# Editing a nanobody against an ABM domain protein

The target, an ABM domain-containing protein from Erysipelotrichales: MYIVLVKNKVNQSKKTEYMRDSQLFAEEMKEVAGCKDTYVLTSADYEDVIVNVEVWESKYVYEQYDGHVFLKYKEKLKSNFISNTIETYTL

The starting nanobody: QVQLVESGGGLVQPGRSLRLSCAASGYNLNIRNVAWYRQAPGKQRELVASISNLDVTDYADSVKGRFTISRDNGKNTVYLQMNSLKPEDTAVYYCNVDNSGYWGQGTQVTVSS

The predicted pose of the binder on its target:
């Protein structure tokens, strides 16, 4: 399995709105072929950090994903977003 | 197979412009973080510009105001527009996706009288 952590720094005043949109995005991602599960986490230490976790069958399946769910939510997420980093892991 | 191809480098005089391209096949750049790095002979590779998957950009201080990173979602391509080029911009330029450990051949930029 291939795990993708997207660590998003968000505008703290807009965190509730970002969380709502991120949860809708994550739920729809569960319907994407080869996406096995998703989670939306809040950081235990930082109030302005929200982490999207995606669990994929493989790195190859993740790389071939066409992005249609992400592109649907992109503009909503962008309005409350500051920056991110991406980390990847294997099981 | 996923492939990234850098292009658009060349030899130019100081003060001129170049546009570099990072094109992908079998891989959707539109939803990824993409960054340009450069490496001059005998120096460490350094970050030049980045564009997040939500289209927020950032730049190294040495290129701010002169370089612009952008993406063309219709062409699955990320660009680096380099204006007011200086001799110190001479390097091999590489694009990188999602901060991966893989580096291609890059594209050579040489700024010289």
């Amino acid at each position: 399995m291939y795990i993708v952590l997207v660590k998003n720094k968000v505008n703290q005043s807009k965190k509730t709105e970002y969380m709502r949109d991120s949860q809708l995005f994550a739920e729809e991602m569960k319907e994407v072929a080869g996406c096995k599960d998703t989670y939306v986490l809040t950081s235990a230490d930082y109030e302005d950090v929200i982490v999207n976790v995606e669990v994929w069958e493989s790195k190859y399946v993740y790389e071939q994903y066409d992005g249609h769910v992400f592109l649907k939510y992109k503009e909503k997420l962008k309005s409350n977003f500051i920056s991110n980093t991406i980390e990847t892991y294997t099981l | 197979q996923v492939q990234l191809v850098e292009s658009g480098g060349g030899l130019v005089q100081p003060g001129r412009s170049l546009r570099l391209s990072c094109a992908a096949s079998g891989y959707n750049l539109n939803i990824r973080n993409v960054a340009w790095y450069r490496q001059a002979p005998g120096k460490q590779r350094e970050l030049v510009a980045s564009i997040s998957n939500l289209d927020v950009t950032d730049y190294a201080d040495s290129v701010k105001g002169r370089f612009t990173i952008s993406r063309d979602n219709g062409k699955n391509t990320v660009y680096l527009q380099m204006n007011s080029l200086k001799p110190e911009d001479t390097a091999v330029y590489y694009c990188n996706v999602d901060n991966s450990g893989y580096w291609g051949q890059g594209t050579q930029v040489t700024v010289s009288s």

The site spans helical target residues, including Tyr62, Phe70 and Lys74, and a strand carrying Asn84 and Ile86. The nanobody's CDR1 lies along target residues 62–71, while CDR2 reaches toward target Phe81. Numbering is sequential along each chain, without an antibody scheme.

All structures and effects here are predictions, with no binding measurements behind them. Each variant is compared with the parent sequence, the best design so far.

## G26D+R32Q+S52Y

Problem: What do these edits across CDR1 and CDR2 do?

Solution: Predicted affinity is essentially unchanged, so the parent sequence stays. Gln32 still hydrogen-bonds to target Tyr62 but loses arginine's packing and backbone bond there. Tyr52 extends from target Phe81 to Ser83 and Asn84, perhaps compensating.

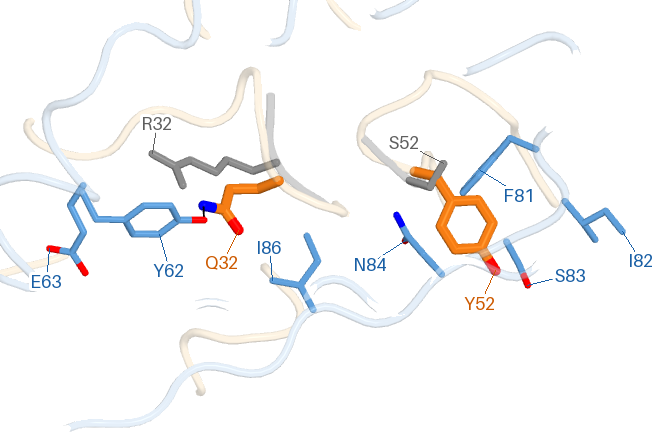
S52Y and R32Q near target Tyr62, Phe81 and Asn84, with old side chains gray, new ones orange and target residues blue. Here and below, any dashes link polar atoms that lie close in one sampled model; the description keeps to bonds found in a majority of the models.

## I31Y+N33T

Problem: How do an aromatic ring and a threonine fare in CDR1?

Solution: They are expected to hurt badly. Tyr31 reaches target Tyr62 but gives up Leu71, and the shorter Thr33 loses the hydrogen bond to target Asn84.

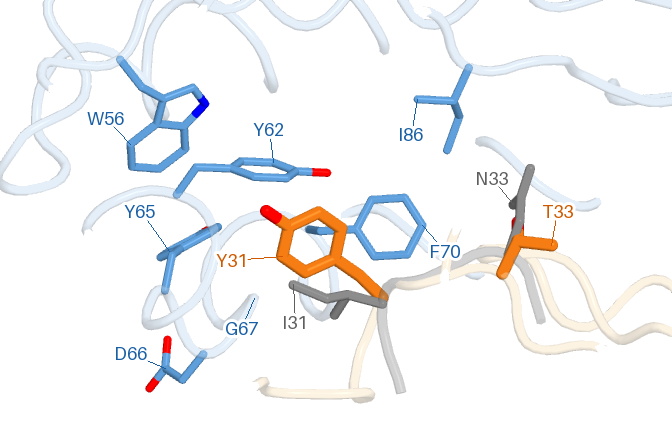
I31Y and N33T near target Tyr62, Phe70 and Ile86.

## G26S+S52T+L54P

Problem: What follows from two hydroxyls and a proline?

Solution: Predicted affinity falls sharply. Ser26 and Thr52 keep the earlier contacts, but Pro54 loses leucine's packing against target Lys74 and Leu77. Proline's compact ring probably underfills this hydrophobic patch.

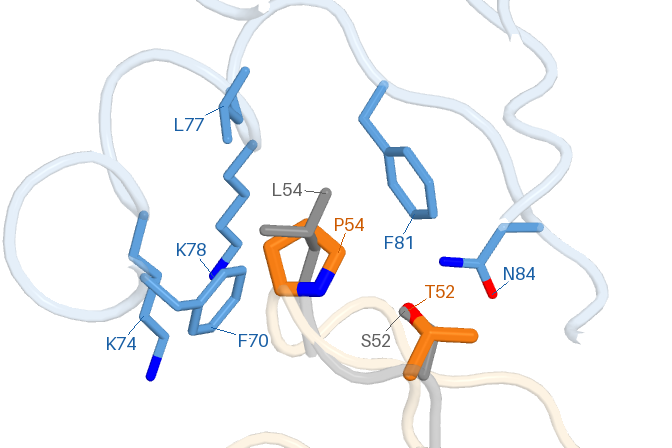
L54P and S52T near target Lys74, Leu77 and Phe81.

## R32D+S52T+L54N

Problem: What happens with a charge reversal and a more polar CDR2?

Solution: The variant is far inferior by the score. No reliable bound arrangement emerges, so contacts cannot explain why, though the edits do remove the side chains that rested on target Tyr62 and Leu77.

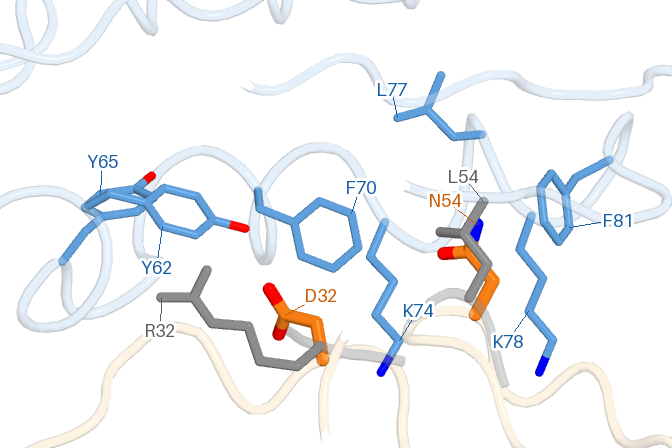
L54N and R32D laid onto the earlier pose, near target Tyr62, Phe70 and Leu77.

## N33Y+S52D+Y102Q

Problem: What comes of editing every CDR at once?

Solution: The modelled complex is about as stable as before, and the parent sequence stays. Tyr33 trades the bond to target Asn84 for packing on Thr85 while still touching Ile86. Asp52 bonds to the target's Asn84 backbone, possibly offsetting that loss.

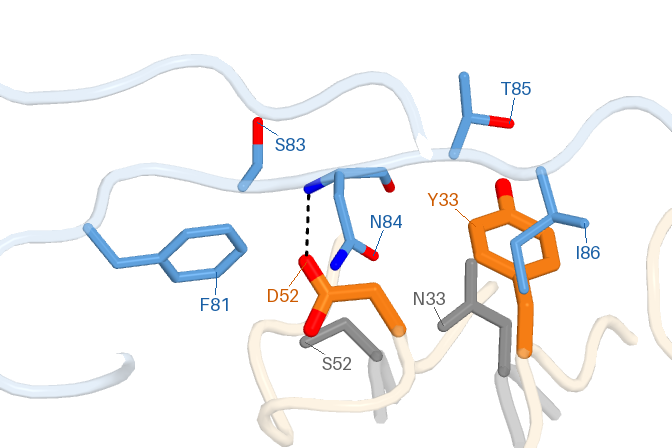
N33Y and S52D near target Asn84, Thr85 and Ile86.

## I31T+L54I+D98S

Problem: How do two branched side chains and a serine compare?

Solution: The score hardly moves, and nothing is carried forward. Ile54 preserves leucine's hydrophobic contacts. Thr31 touches less of the target, and Ser98 drops the bond to target Tyr62, with little apparent net cost.

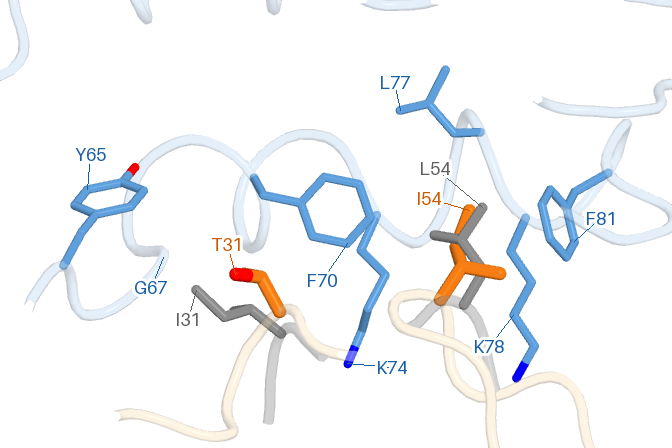
L54I and I31T near target Gly67, Phe70 and Leu77.

## Y27H+L54E

Problem: What do histidine and glutamate do here?

Solution: The pair is predicted to destabilize the complex. His27 still rests on target Glu63. Glu54 bonds to the backbone of target Lys78 but leaves Lys74, and burying its charge among hydrophobic residues is probably costly.

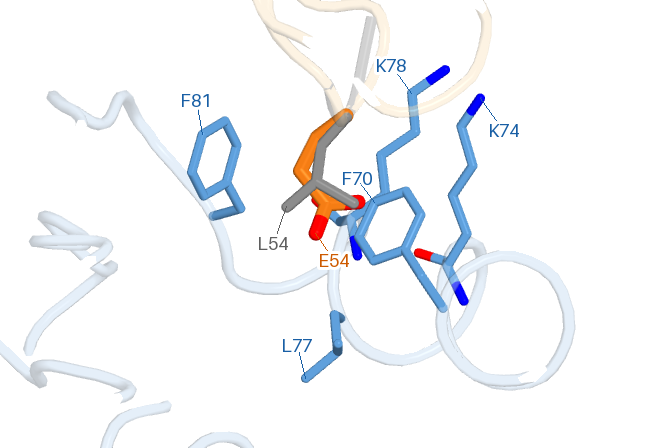
L54E among target Phe70, Leu77, Lys78 and Phe81.

## N30L+I31F+N53G

Problem: What about a greasier CDR1 with glycine in CDR2?

Solution: Predicted affinity falls. Leu30 takes over target Leu71 as Phe31 lets go of it. Gly53, lacking a side chain, loses both the packing on target Phe70 and the bond to Asn84.

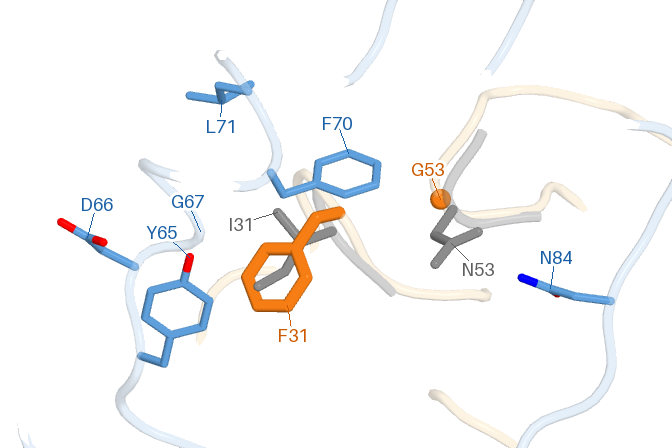
I31F and N53G near target Phe70, Leu71 and Asn84.

## Y27E+D55L+Y102S

Problem: What is the effect of adding one acid and removing another?

Solution: This combination is expected to hurt. Glu27 sits beside the like charge of target Glu63, while Leu55 replaces a salt bridge to target Lys74 with simple packing. Both plausibly worsen the charge match.

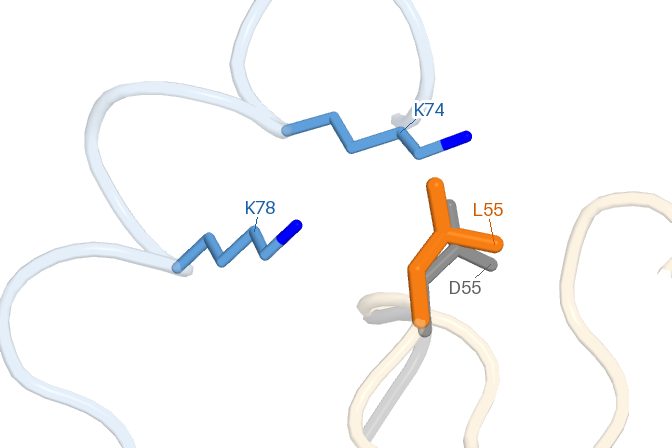
D55L near target Lys74 and Lys78.

## S52G+L54E

Problem: How does CDR2 respond to glycine plus glutamate?

Solution: The predicted loss of affinity is large. Gly52 leaves target Phe81, and Glu54 retains only Phe70 and Phe81 from leucine's patch.

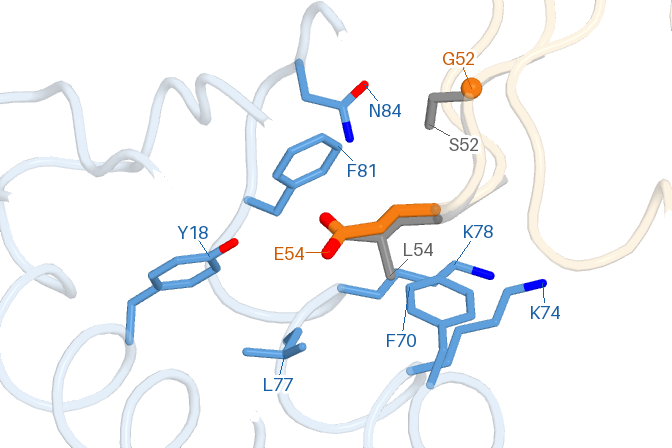
L54E and S52G near target Phe70, Leu77 and Phe81.

## I31E+R32Y+N33H

Problem: What if consecutive CDR1 residues change together?

Solution: The edits are predicted to destabilize the complex severely, and its geometry becomes too uncertain to read. Glutamate may be a poor replacement for isoleucine against target Phe70 and Leu71, but no edit is isolated.

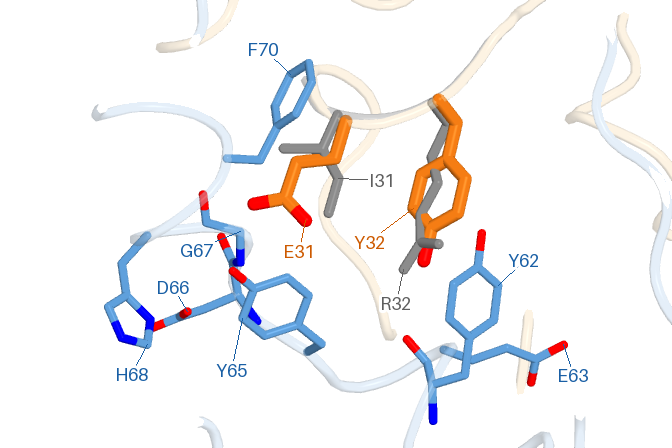
I31E and R32Y laid onto the earlier pose, near target Tyr62, Tyr65 and Phe70.

## Y27L+N53M+G101E

Problem: What do two hydrophobic side chains and a CDR3 acid do?

Solution: Predicted affinity rises, making this the parent sequence. Glu101 forms a new salt bridge to target Lys59. Met53 gives up the bond to target Asn84 but packs against Phe70 and Ile86, suitable neighbors for a flexible nonpolar chain. Leu27 still touches target Glu63. The edits share the credit.

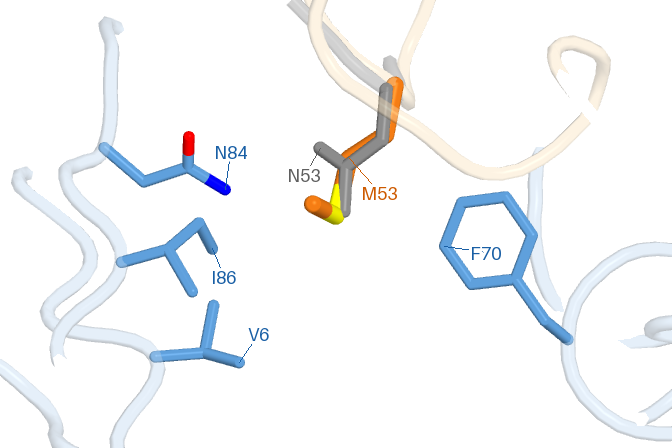
N53M near target Phe70, Asn84 and Ile86.

## L54F+S100K

Problem: How do larger side chains in CDR2 and CDR3 fare?

Solution: They are expected to help, and both join the parent sequence. Phe54 covers leucine's whole patch, perhaps more fully, and adds a backbone hydrogen bond to target Lys78. Lys100 reaches where serine did not, bonding to the target's Ile86 backbone and packing on Glu87.

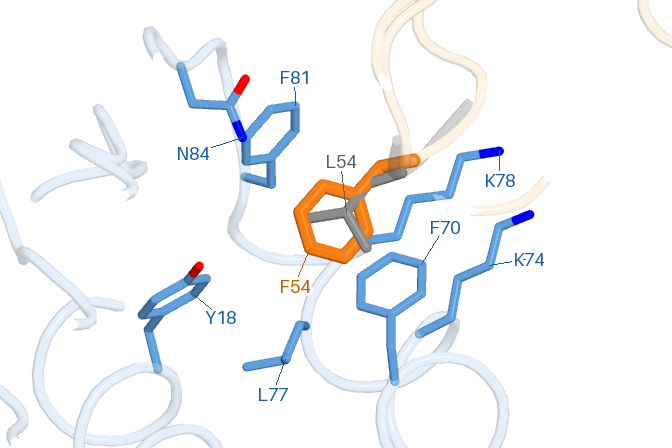
L54F among target Phe70, Lys74, Leu77, Lys78 and Phe81.

## R32N+F54Y+D55H

Problem: What happens with asparagine, tyrosine and histidine at these positions?

Solution: By the score, the variant is far inferior. The model finds no dependable placement, leaving the cause unresolved. The edits remove the long arginine beside target Tyr62 and the acid paired with Lys74, and add a hydroxyl at the hydrophobic patch.

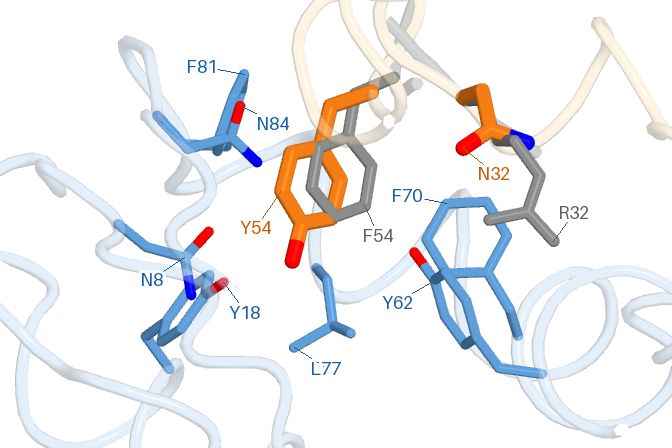
F54Y and R32N laid onto the earlier pose, near target Tyr62, Phe70 and Phe81.

## N30T+D98A+Y102L

Problem: What follows from a less polar CDR3 plus threonine in CDR1?

Solution: Predicted affinity drops. Ala98 still touches target Ile86, and nanobody position 30 had little contact to lose. The likelier cause is Leu102: tyrosine in this parent sequence packs on target Lys59 and Glu63 and hydrogen-bonds to the latter, while leucine does neither.

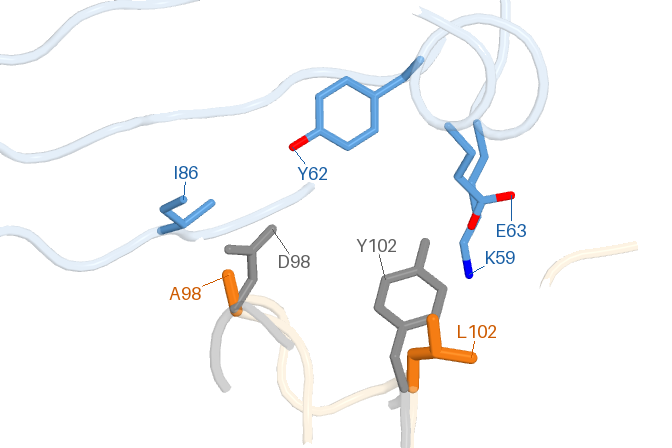
Y102L and D98A near target Lys59, Glu63 and Ile86.

## N33V+S52G+V56I

Problem: How do these nonpolar replacements perform?

Solution: They are expected to hurt substantially. Val33 cannot make asparagine's hydrogen bond to target Asn84. Gly52 loses touch with target Phe81, although Ile56 stays against it.

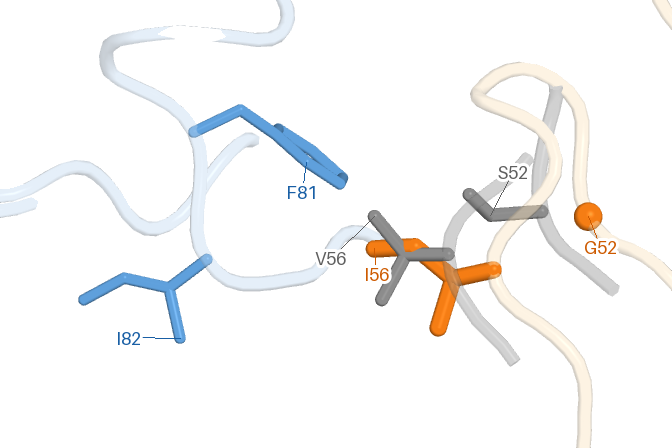
V56I and S52G near target Phe81 and Ile82.

## M53P+V56N+E101Q

Problem: What comes of a proline and two amides?

Solution: The variant is inferior by the score. Pro53 and Asn56 still meet target Phe70 and Phe81, respectively. Neutral Gln101 loses the salt bridge to target Lys59, a plausible cause, though proline may also strain the loop.

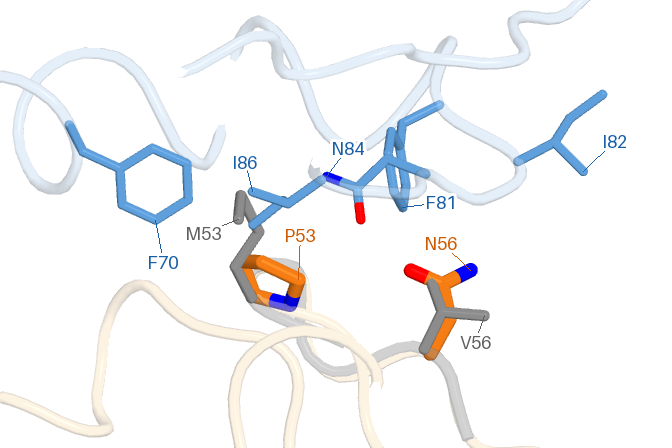
M53P and V56N near target Phe70 and Phe81.

## S52D+V56N+N99E

Problem: What do two acids and an amide do?

Solution: They are predicted to stabilize the complex and enter the parent sequence. The contacts do not readily explain this: Asp52 and Asn56 only graze target Phe81, and Glu99 has no lasting partner. Nanobody Lys100 does gain packing on target Thr88.

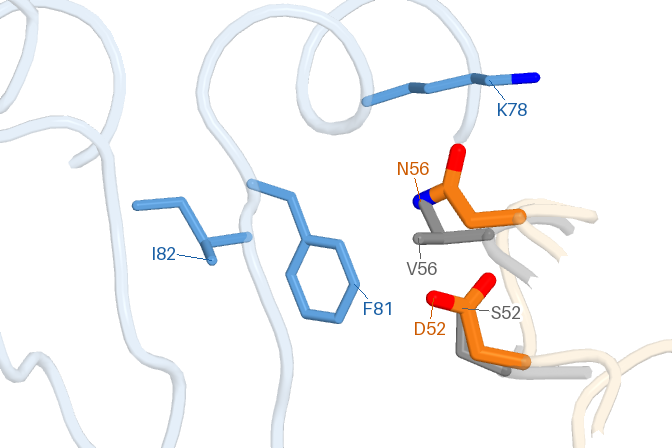
V56N and S52D near target Lys78, Phe81 and Ile82.

## G26Y+F54N

Problem: What if one position gains a ring and another loses one?

Solution: Predicted affinity falls steeply. Tyr26 keeps the backbone bond to target Gln64, but small, polar Asn54 loses target Phe70, Lys74 and Leu77. That lost packing is the likely cause.

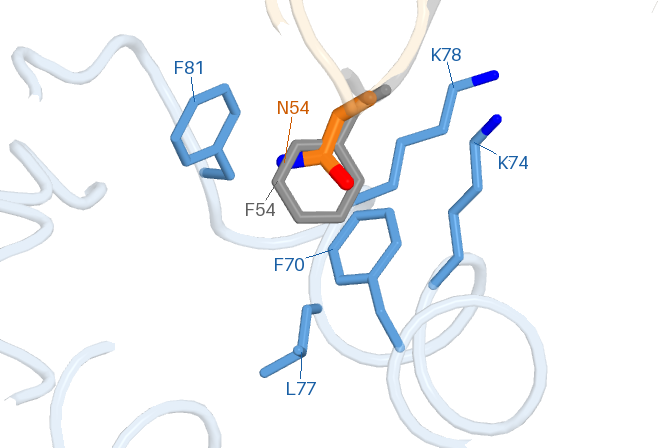
F54N near target Phe70, Lys74, Leu77 and Phe81.

## What this target wants

The best design carries Y27L+S52D+N53M+L54F+V56N+N99E+S100K+G101E. It is far superior to the start by the score, with a confidently modelled interface.

Its sequence: QVQLVESGGGLVQPGRSLRLSCAASGLNLNIRNVAWYRQAPGKQRELVASIDMFDNTDYADSVKGRFTISRDNGKNTVYLQMNSLKPEDTAVYYCNVDEKEYWGQGTQVTVSS

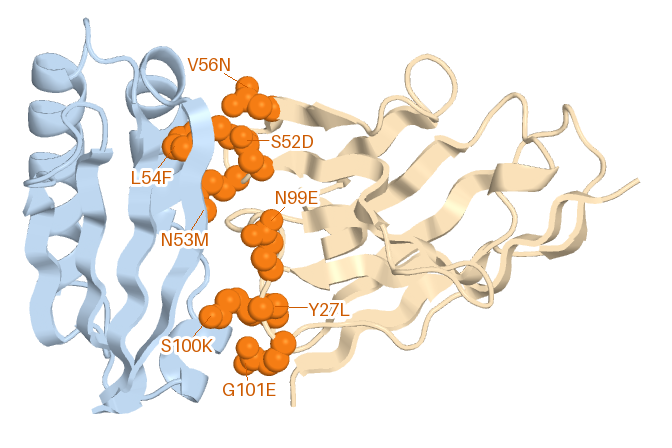
The final complex, with the target pale blue, the nanobody pale orange and side chains differing from the start as orange spheres.

Because edits came in groups, preferences at single positions are inferences. The predictions favor a sizeable hydrophobic residue at nanobody position 54, against target Phe70, Leu77, Phe81 and the stems of Lys74 and Lys78. Phenylalanine, leucine and isoleucine appear to fit, while every variant with proline, asparagine, glutamate or tyrosine there does worse. Nanobody Ile31 and Met53 add nonpolar packing on target Phe70.

Around that core, the predictions favor nanobody acids at 55 and 101, facing target Lys74 and Lys59. They also favor hydrogen-bonding side chains: Arg32 toward target Tyr62, Asn33 toward Asn84, Lys100 toward Thr88 and Tyr102 toward Glu63.

Nanobody choices to avoid, judging from the predicted losses they accompany, are glycine at 52 or 53, an aromatic ring or acid at 31, and an acid at 27 beside target Glu63.